The target is a ChrR-like cupin domain-containing protein from unclassified Candidatus Rokubacteria, possibly just one domain of it.

Target sequence: MTDTPPSLFVDVAGRPWQERRPGIHWKVLWEEGDRRAVLMRYAPGAAIPRHRHLGDEQIFVLEGSVTDDTGTCTRGNYARRPPGCVHAVVSPGGALVLAIMTGGTEPVETVARDARHR

The site spans strands and neighbouring loops, and mixes charged and nonpolar side chains. The binder is a 124-residue nanobody with three binding loops, CDR1 to CDR3, numbered sequentially rather than by an antibody scheme.

Starting binder: QVQLVESGGGLVQAGGSLRLSCAASGRTSSLPVMGWFRQAPGKEREFVAAILLRSGYTYYADSVKGRFTISRDNAKNTVYLQMNSLKPEDTAVYYCAASDWDEIGVSVDDYQYWGQGTQVTVSS

Co-folded model of the target and the binder:
Amino acid sequence: MTDTPPSLFVDVAGRPWQERRPGIHWKVLWEEGDRRAVLMRYAPGAAIPRHRHLGDEQIFVLEGSVTDDTGTCTRGNYARRPPGCVHAVVSPGGALVLAIMTGGTEPVETVARDARHR
Amino acid sequence: QVQLVESGGGLVQAGGSLRLSCAASGRTSSLPVMGWFRQAPGKEREFVAAILLRSGYTYYADSVKGRFTISRDNAKNTVYLQMNSLKPEDTAVYYCAASDWDEIGVSVDDYQYWGQGTQVTVSS
């Protein structure tokens, strides 16, 4: 007789939303060590400033879309942010996204140069 | 539900060293980020350094890179800030901060828990 870990079932509707930043809320569905799954909600126009992923992030878009400088992930589609990925994310129309992430992120100082300095 | 208590501040001559400690208590077993901010008289609170507690990954403000080292002792729920080659410009109240999120941030708004602060004074 082996002892196996059971399935984890989560009542997502019963969890409160937490504000992460203006226009972005999330619910933690589970976490283990440096890994977690979250449900993220973007208000229209909400953005995450430029950052570097220290581990892997996988997302699946349930509603709306999220966009970075290399593409847009729309409803029913998947995107992966490998370790070292640097980007800023915006959701012009809003979004609901499942994200599974490891290792967290760090800010990347935006070195915005006025075109006049070229 | 997280309490942070700083210690180790004091008066030191320029070029000297100090080590700050921040002990966390309460619900700390899954706390992902701790760090340090400082506030000089008449200035806004500014980011100094942070550490991801699970991996030990560290991040520093440019103004302290190479002089300050953040470290952790997870068994004691404590982080340290070793401050070397201190300058009068480092004079400030130093605040320990912590976040429920596994994201190192440089804004005060990225941190949910704060200590009461410890004074560091660097004299010429």
């Amino acid at each position: 007789m082996t002892d196996t870990p059971p399935s984890l079932f989560v009542d997502v509707a019963g969890r409160p939303w937490q504000e992460r930043r203006p226009g972005i809320h999330w619910k933690v569905l589970w976490e283990e060590g440096d890994r977690r799954a979250v449900l993220m909600r973007y208000a229209p126009g909400a953005a995450i400033p430029r950052h570097r992923h220290l581990g892997d992030e996988q997302i699946f878009v349930l509603e709306g879309s999220v966009t970075d400088d290399t593409g847009t992930c729309t409803r029913g589609n998947y995107a992966r942010r490998p370790p070292g990925c640097v980007h800023a994310v915006v959701s012009p129309g809003g979004a609901l996204v499942l994200a599974i992430m490891t290792g967290g992120t760090e800010p990347v100082e935006t070195v915005a140069r006025d075109a006049r300095h070229r | 539900q997280v309490q942070l208590v700083e210690s180790g501040g004091g008066l030191v001559q320029a070029g000297g060293s100090l080590r700050l400690s921040c002990a966390a208590s309460g619900r700390t077993s899954s706390l992902p980020v701790m760090g340090w901010f400082r506030q000089a008289p008449g200035k806004e609170r500014e980011f100094v350094a942070a550490i991801l507690l699970r991996s030990g990954y560290t991040y520093y403000a440019d103004s302290v890179k190479g002089r300050f080292t953040i470290s952790r002792d997870n068994a004691k729920n404590t982080v340290y800030l070793q401050m070397n080659s201190l300058k009068p410009e480092d004079t400030a109240v130093y605040y320990c901060a912590a976040s429920d999120w596994d994201e190192i941030g440089v804004s005060v708004d990225d941190y949910q828990y704060w200590g009461q602060g410890t004074q560091v004074t660097v004299s010429s």

Every structure and outcome here is computed, and none is measured. A script chooses the mutations, and each variant is built on and compared with the working design, the best so far. Only an improvement replaces it.

## Variant 1: P32Y

Binder P32 lies in CDR1, and its contacts are unknown because the starting design cannot be placed reliably on the target. Briefly, what does P32Y do to binding?

Result: It improves predicted binding and is carried forward. Y32 hydrogen-bonds to target E31, an anchor that proline's side chain cannot offer and that may help settle the binder.

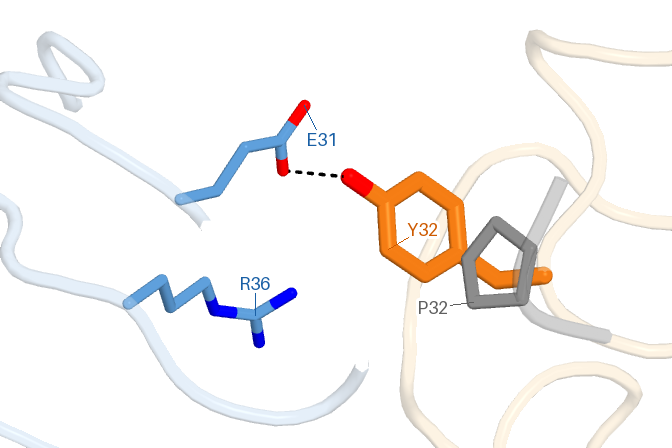
P32Y beside target E31 and R36, with the old side chain gray, the new one orange and target residues blue. Dashes in these pictures mark polar contacts in a single prediction; the discussion ignores those that don't recur across predictions.

## Variant 2: G105A

Binder G105, in CDR3, grazes target P107. What would you expect from G105A?

Result: Expect roughly unchanged binding, so glycine stays. Alanine also only brushes P107, and its extra methyl group seems to add little.

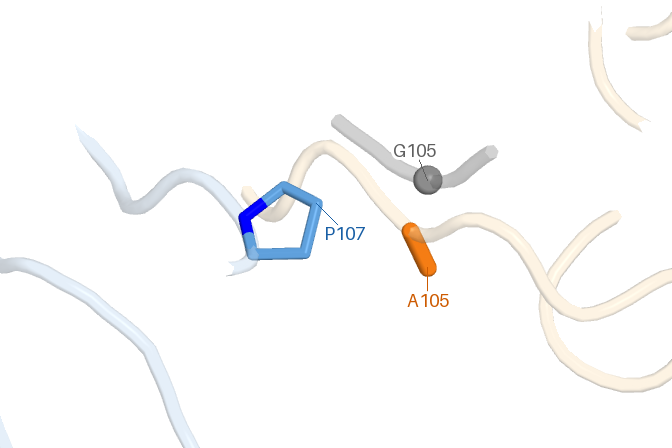
G105A beside target P107.

## Variant 3: E103F+I104F+G105L

In CDR3, E103 rests against target R20 and forms salt bridges with R20 and R21. Binder I104 shares a backbone hydrogen bond with target T105 and lies against P107, which binder G105 grazes. How would binding shift with E103F+I104F+G105L?

Result: It is predicted to weaken sharply, and no reliable bound arrangement emerges. Three consecutive bulky residues may overcrowd the loop, but no single mutation can be blamed.

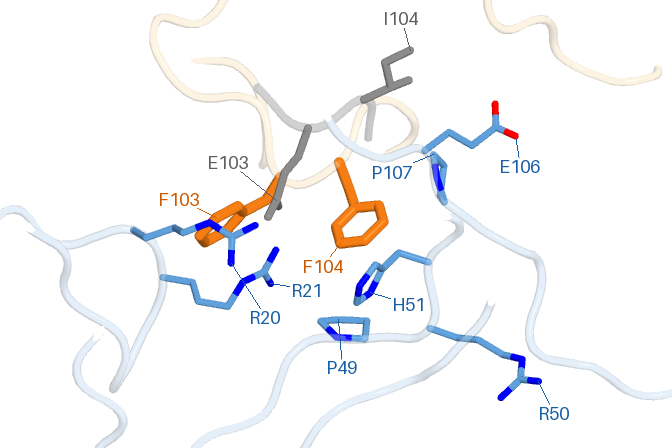
I104F and E103F, overlaid on the earlier design's pose, near target R20, R21, H51 and P107.

## Variant 4: E103Q

Suppose E103Q removes the charge that pairs binder E103 with target R20 and R21. Would this be a poorer binder?

Result: No, it is predicted to be about as good, and the working design stands. Q103 leans on target T105, while binder Q112 gains a hydrogen bond to the backbone of target R20. Either the salt bridges contribute little or the new contacts compensate.

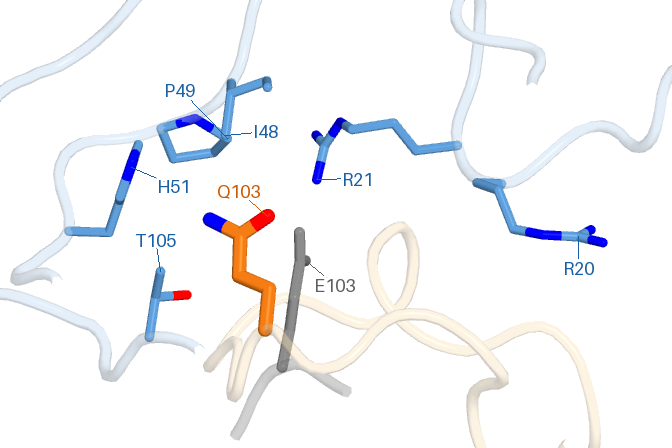
E103Q near target R20, R21 and T105.

## Variant 5: S29F+Y57H+E103F

S29, in CDR1, has no lasting target contact. Y57, in CDR2, touches target L54 and E106 and hydrogen-bonds to the latter, while binder E103 pairs with target R20 and R21. Does S29F+Y57H+E103F make a weaker binder?

Result: No, a stronger one is predicted, and all three mutations are kept. F29 finds no steady partner, H57 retains the L54 contact and the E106 hydrogen bond, and F103 settles against target I48 and H51. Burying that ring may help, though this variant cannot apportion the credit.

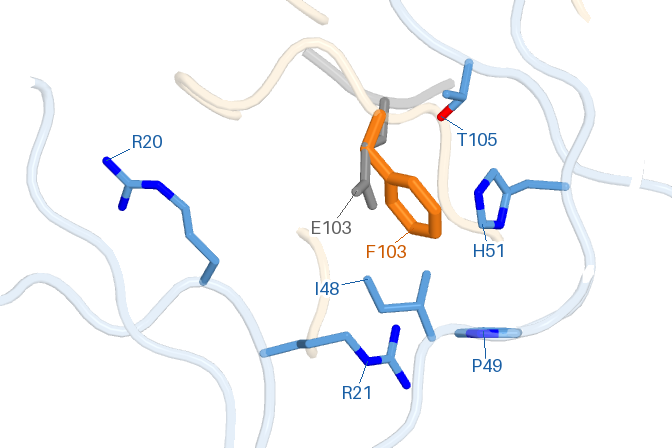
E103F near target R20, R21, I48 and H51.

## Variant 6: I104V

Binder I104 bonds backbone to backbone with target T105 and presses against P107. In brief, how does I104V affect binding?

Result: It greatly impairs predicted binding. Valine keeps both interactions, so the contacts do not explain the loss. Being one carbon smaller, it may fill the space less snugly.

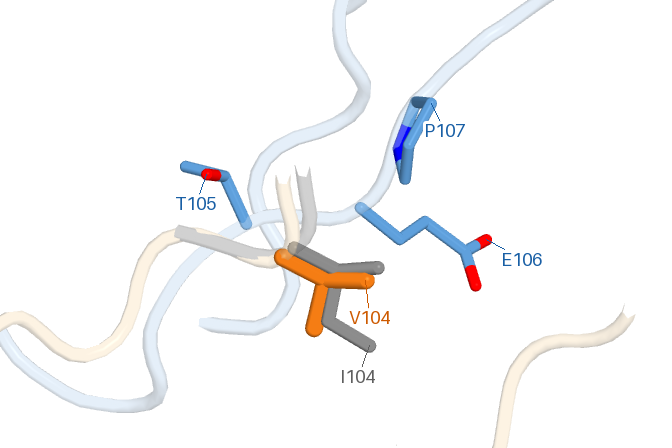
I104V beside target T105, E106 and P107.

## Variant 7: I104Y

I104Y puts an aromatic ring where the same isoleucine meets target T105 and P107. What would you expect?

Result: Expect much weaker binding. The binder can no longer be placed with confidence, perhaps because the ring does not fit where the two backbones pair.

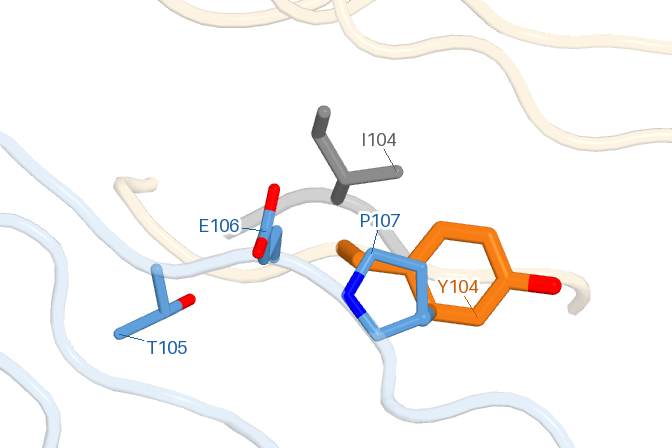
I104Y with target T105, E106 and P107.

## Variant 8: S55G

Binder S55, in CDR2, makes no consistent contact with the target. How would binding shift if the binder took on S55G?

Result: Predicted binding hardly shifts, and serine stays. G55 likewise has no steady partner, and although binder H57 now rests on target E106, that brings no evident benefit.

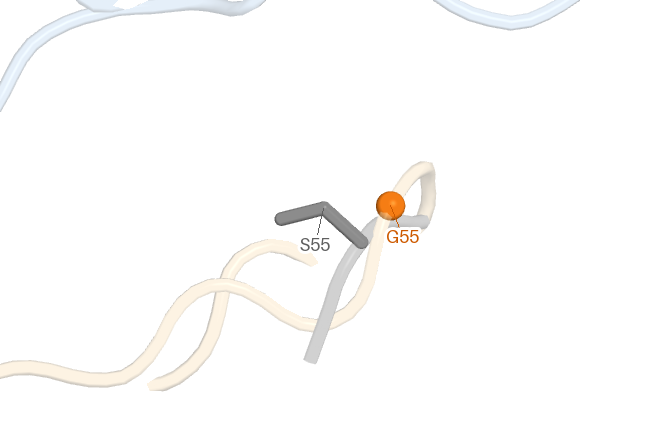
S55G, with no target residue close enough to be drawn.

## Variant 9: D102Y

D102, in CDR3, forms a salt bridge with target R36, touches target G104 and hydrogen-bonds to the backbones of G104 and T105. Suppose D102Y were present. Would binding be poorer?

Result: Yes, it is predicted to be poorer. Y102 trades those interactions for contact with target R20 and W26, and binder R54 ends up near the similarly positive target R36. Losing the acid probably leaves that repulsion unbalanced.

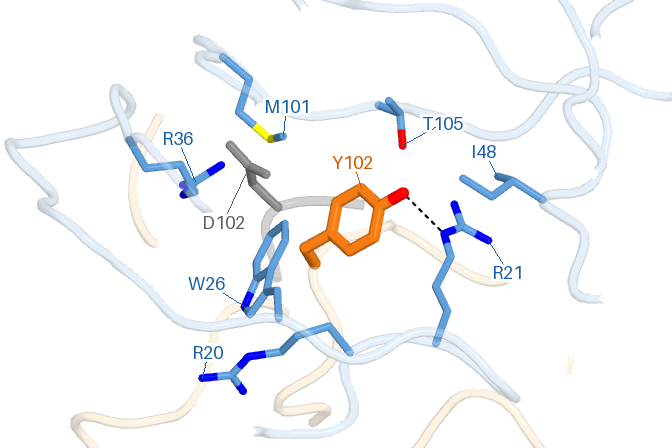
D102Y among target R20, W26, R36 and T105.

## Variant 10: R54I

Binder R54, in CDR2, hydrogen-bonds to the backbone of target G33. Does R54I weaken binding?

Result: No, modelled binding strengthens, and R54I joins the working design. I54 nestles against target D34 and G103, while binder D102 gains a salt bridge to target R20 and packs against R36. A compact, uncharged side chain plausibly suits this spot between two target loops better than another arginine near R36.

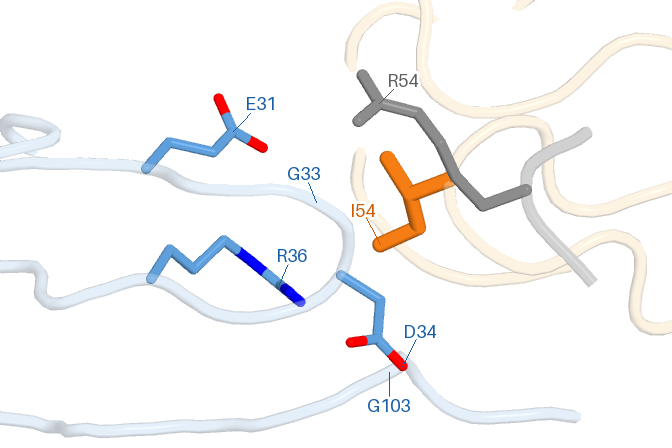
R54I near target G33, D34, R36 and G103.

## Variant 11: Y32A+D102Y+F103W

Binder Y32 touches target W26, E31 and R36 and hydrogen-bonds to E31. Binder D102 pairs with target R20 and R36 and touches W26, while binder F103 now lies against target R21 and T105. Briefly, what does Y32A+D102Y+F103W do?

Result: It severely impairs predicted binding. The binder shifts, A32 has no steady contact, and binder W101 loses its hold on target E19. Y102 meets target D34 and R36, and W103 spreads over target R20, R21, W26 and T105. The new packing apparently cannot replace the lost tyrosine and salt bridges, although the three effects are not separable.

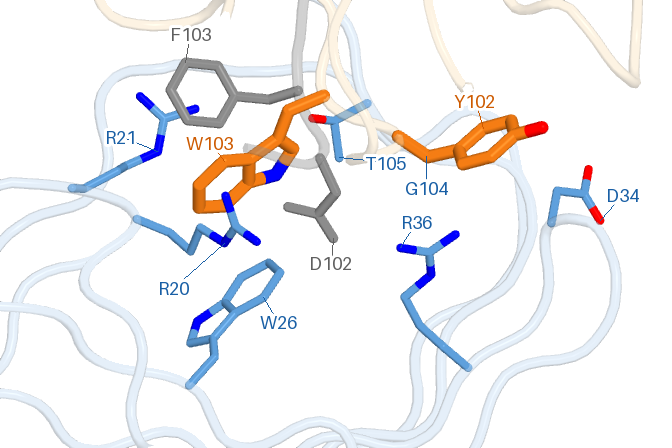
D102Y and F103W near target R20, R21, W26, D34 and R36.

## Variant 12: D100A+D102T+V106Y

Within CDR3, D100 brushes target W26, D102 pairs with target R20 and R36, and V106 rests on target P107. What would you expect from D100A+D102T+V106Y?

Result: Expect far weaker binding, with no dependable placement on the target. Removing two acids near the target's arginines is a plausible cause, but the bulk of Y106 could also contribute.

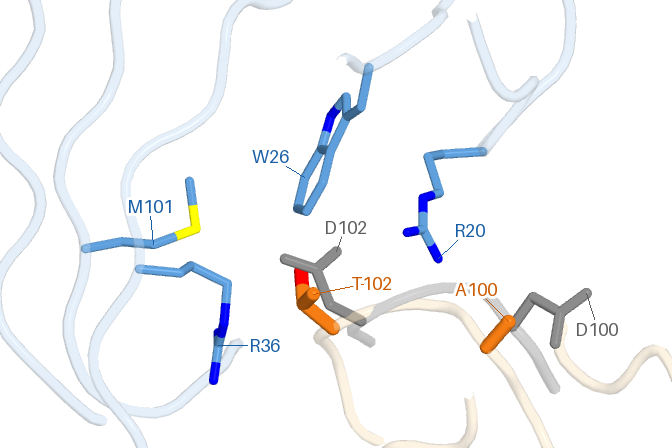
D102T and D100A near target R20, W26, R36 and M101.

## Variant 13: F29S+I54R+H57Y

Binder F29 has no steady partner, I54 touches target D34 and G103, and H57 contacts target L54 and E106. How would binding shift with F29S+I54R+H57Y, which restores three starting residues?

Result: It is predicted to weaken. R54 regains its hydrogen bond to target G33, and Y57 rests on target L54 and E106, but the binder moves and its Y32 loses packing against target W26 and E31. Variant 10 suggests that the arginine is at least partly responsible; the roles of positions 29 and 57 remain unresolved.

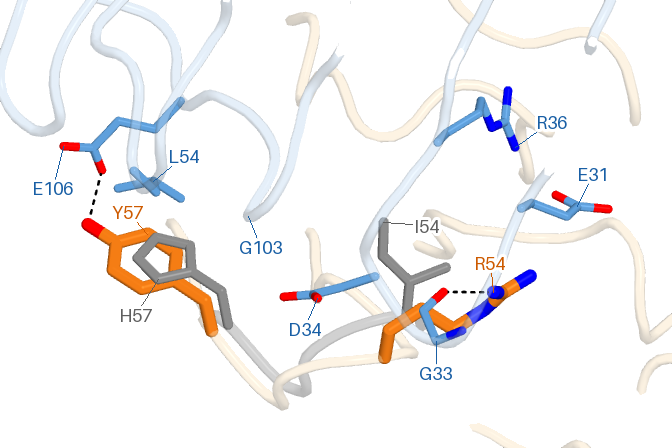
I54R and H57Y near target G33, D34, L54 and E106.

## Variant 14: I104S

Binder I104 now touches target E106 as well as P107, and keeps its backbone bond to T105. Suppose I104S were present. Would this be a poorer binder?

Result: Yes, a far poorer one is predicted, with no trustworthy bound position. Serine has the same backbone groups, so the loss of nonpolar bulk is the likely cause.

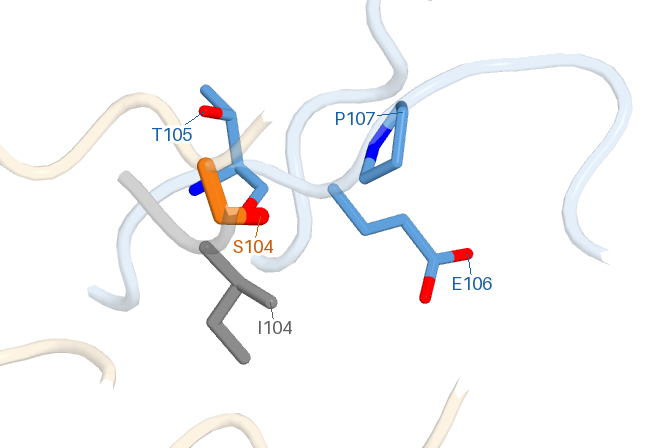
I104S beside target T105, E106 and P107.

## Variant 15: F103N

The ring of binder F103 lies against target R21 and T105. Does F103N make a weaker binder?

Result: Yes, much weaker by prediction. N103 hydrogen-bonds to T105 but gives up the packing. As the binder shifts, its Y32 leaves target W26 and its W101 loses a hydrogen bond to target E19. A small amide apparently cannot substitute for a broad ring in this design.

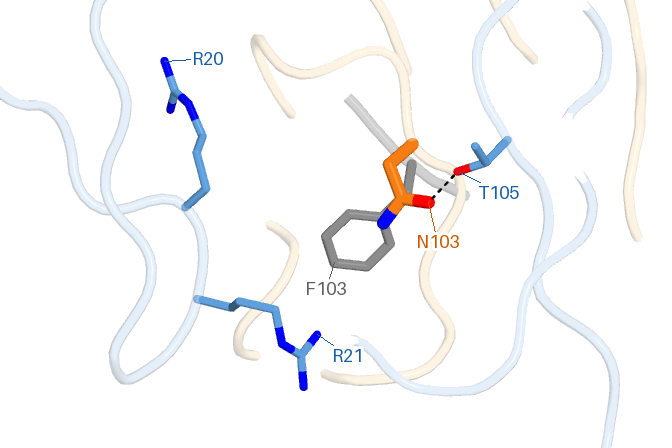
F103N near target R20, R21 and T105.

## Variant 16: I104L

I104L keeps the size of the side chain lying on target E106 and P107 but moves its branch point. In short, what happens to binding?

Result: Computed binding is greatly impaired. L104 keeps the T105 backbone bond and the E106 contact but loses P107, and the shifted binder gives up some packing at its Y32 and I54. Together with the valine, tyrosine and serine results, this suggests that shape matters as well as size and hydrophobicity.

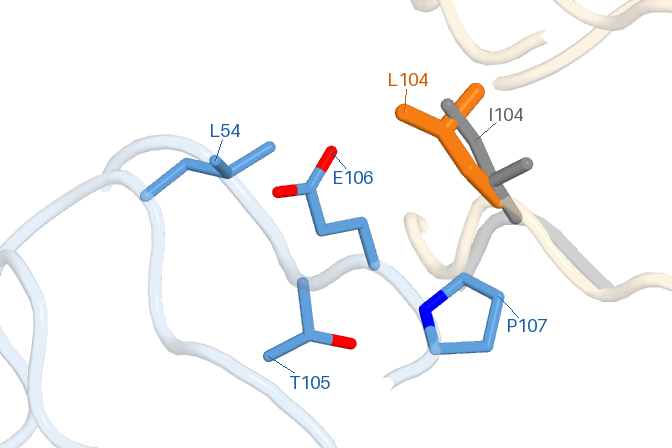
I104L with target L54, T105, E106 and P107.

## Variant 17: I54M

Binder I54 sits against target D34 and G103. What would you expect from I54M?

Result: Expect weaker binding. M54 touches target G33 and D34 but not G103. Elsewhere, binder Y32 loses packing on target W26, as does binder W101 on target E19 and P22. Like arginine, methionine is long and flexible, and may brace the binder less well than isoleucine.

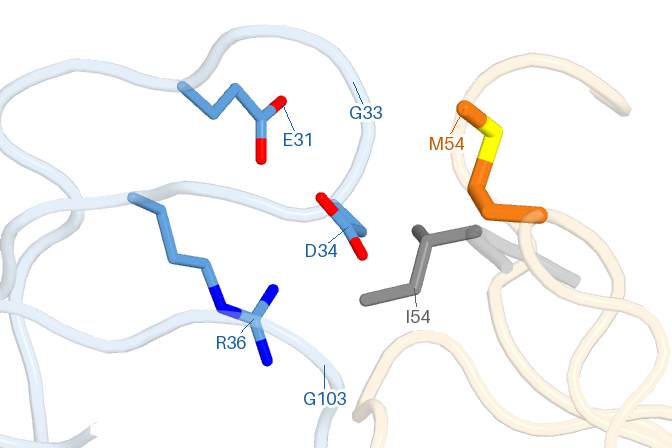
I54M near target G33, D34 and G103.

## What the predictions favor

The best design is variant 10, which carries S29F+P32Y+R54I+Y57H+E103F. It has a confidently modelled interface and is predicted to bind far better than the start.

Final binder: QVQLVESGGGLVQAGGSLRLSCAASGRTFSLYVMGWFRQAPGKEREFVAAILLISGHTYYADSVKGRFTISRDNAKNTVYLQMNSLKPEDTAVYYCAASDWDFIGVSVDDYQYWGQGTQVTVSS

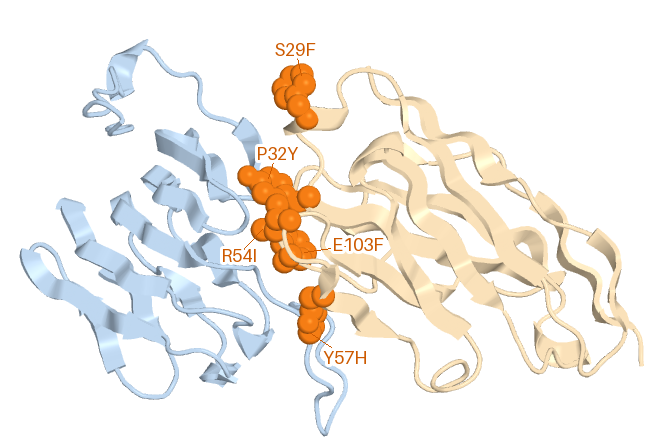
The whole final complex, with the target pale blue, the binder pale orange and side chains that differ from the start as orange spheres.

CDR3 carries much of the interface. The predictions favor an acid at binder position 102 to pair with target R20 and R36, a phenylalanine ring at 103 against target R21 and T105, and specifically isoleucine at 104, bonded to the target's T105 backbone and resting on E106 and P107. Binder W101 covers target E19 to P22, and binder Y59 and V106 also touch target P107, although none of these three is varied alone.

Outside CDR3, the predictions favor tyrosine at binder position 32, which offers both a ring and a hydrogen bond to target E31, and a compact, branched, nonpolar residue at 54. At 57, histidine and tyrosine both hydrogen-bond to target E106, and the small changes tried at binder positions 55 and 105 make little difference.

The predictions argue against replacing the acid at 102, putting a small polar residue at 103, placing a long or positive side chain at 54, or crowding 103 to 105 with bulky residues all at once. Even conservative substitutions for I104 are best avoided.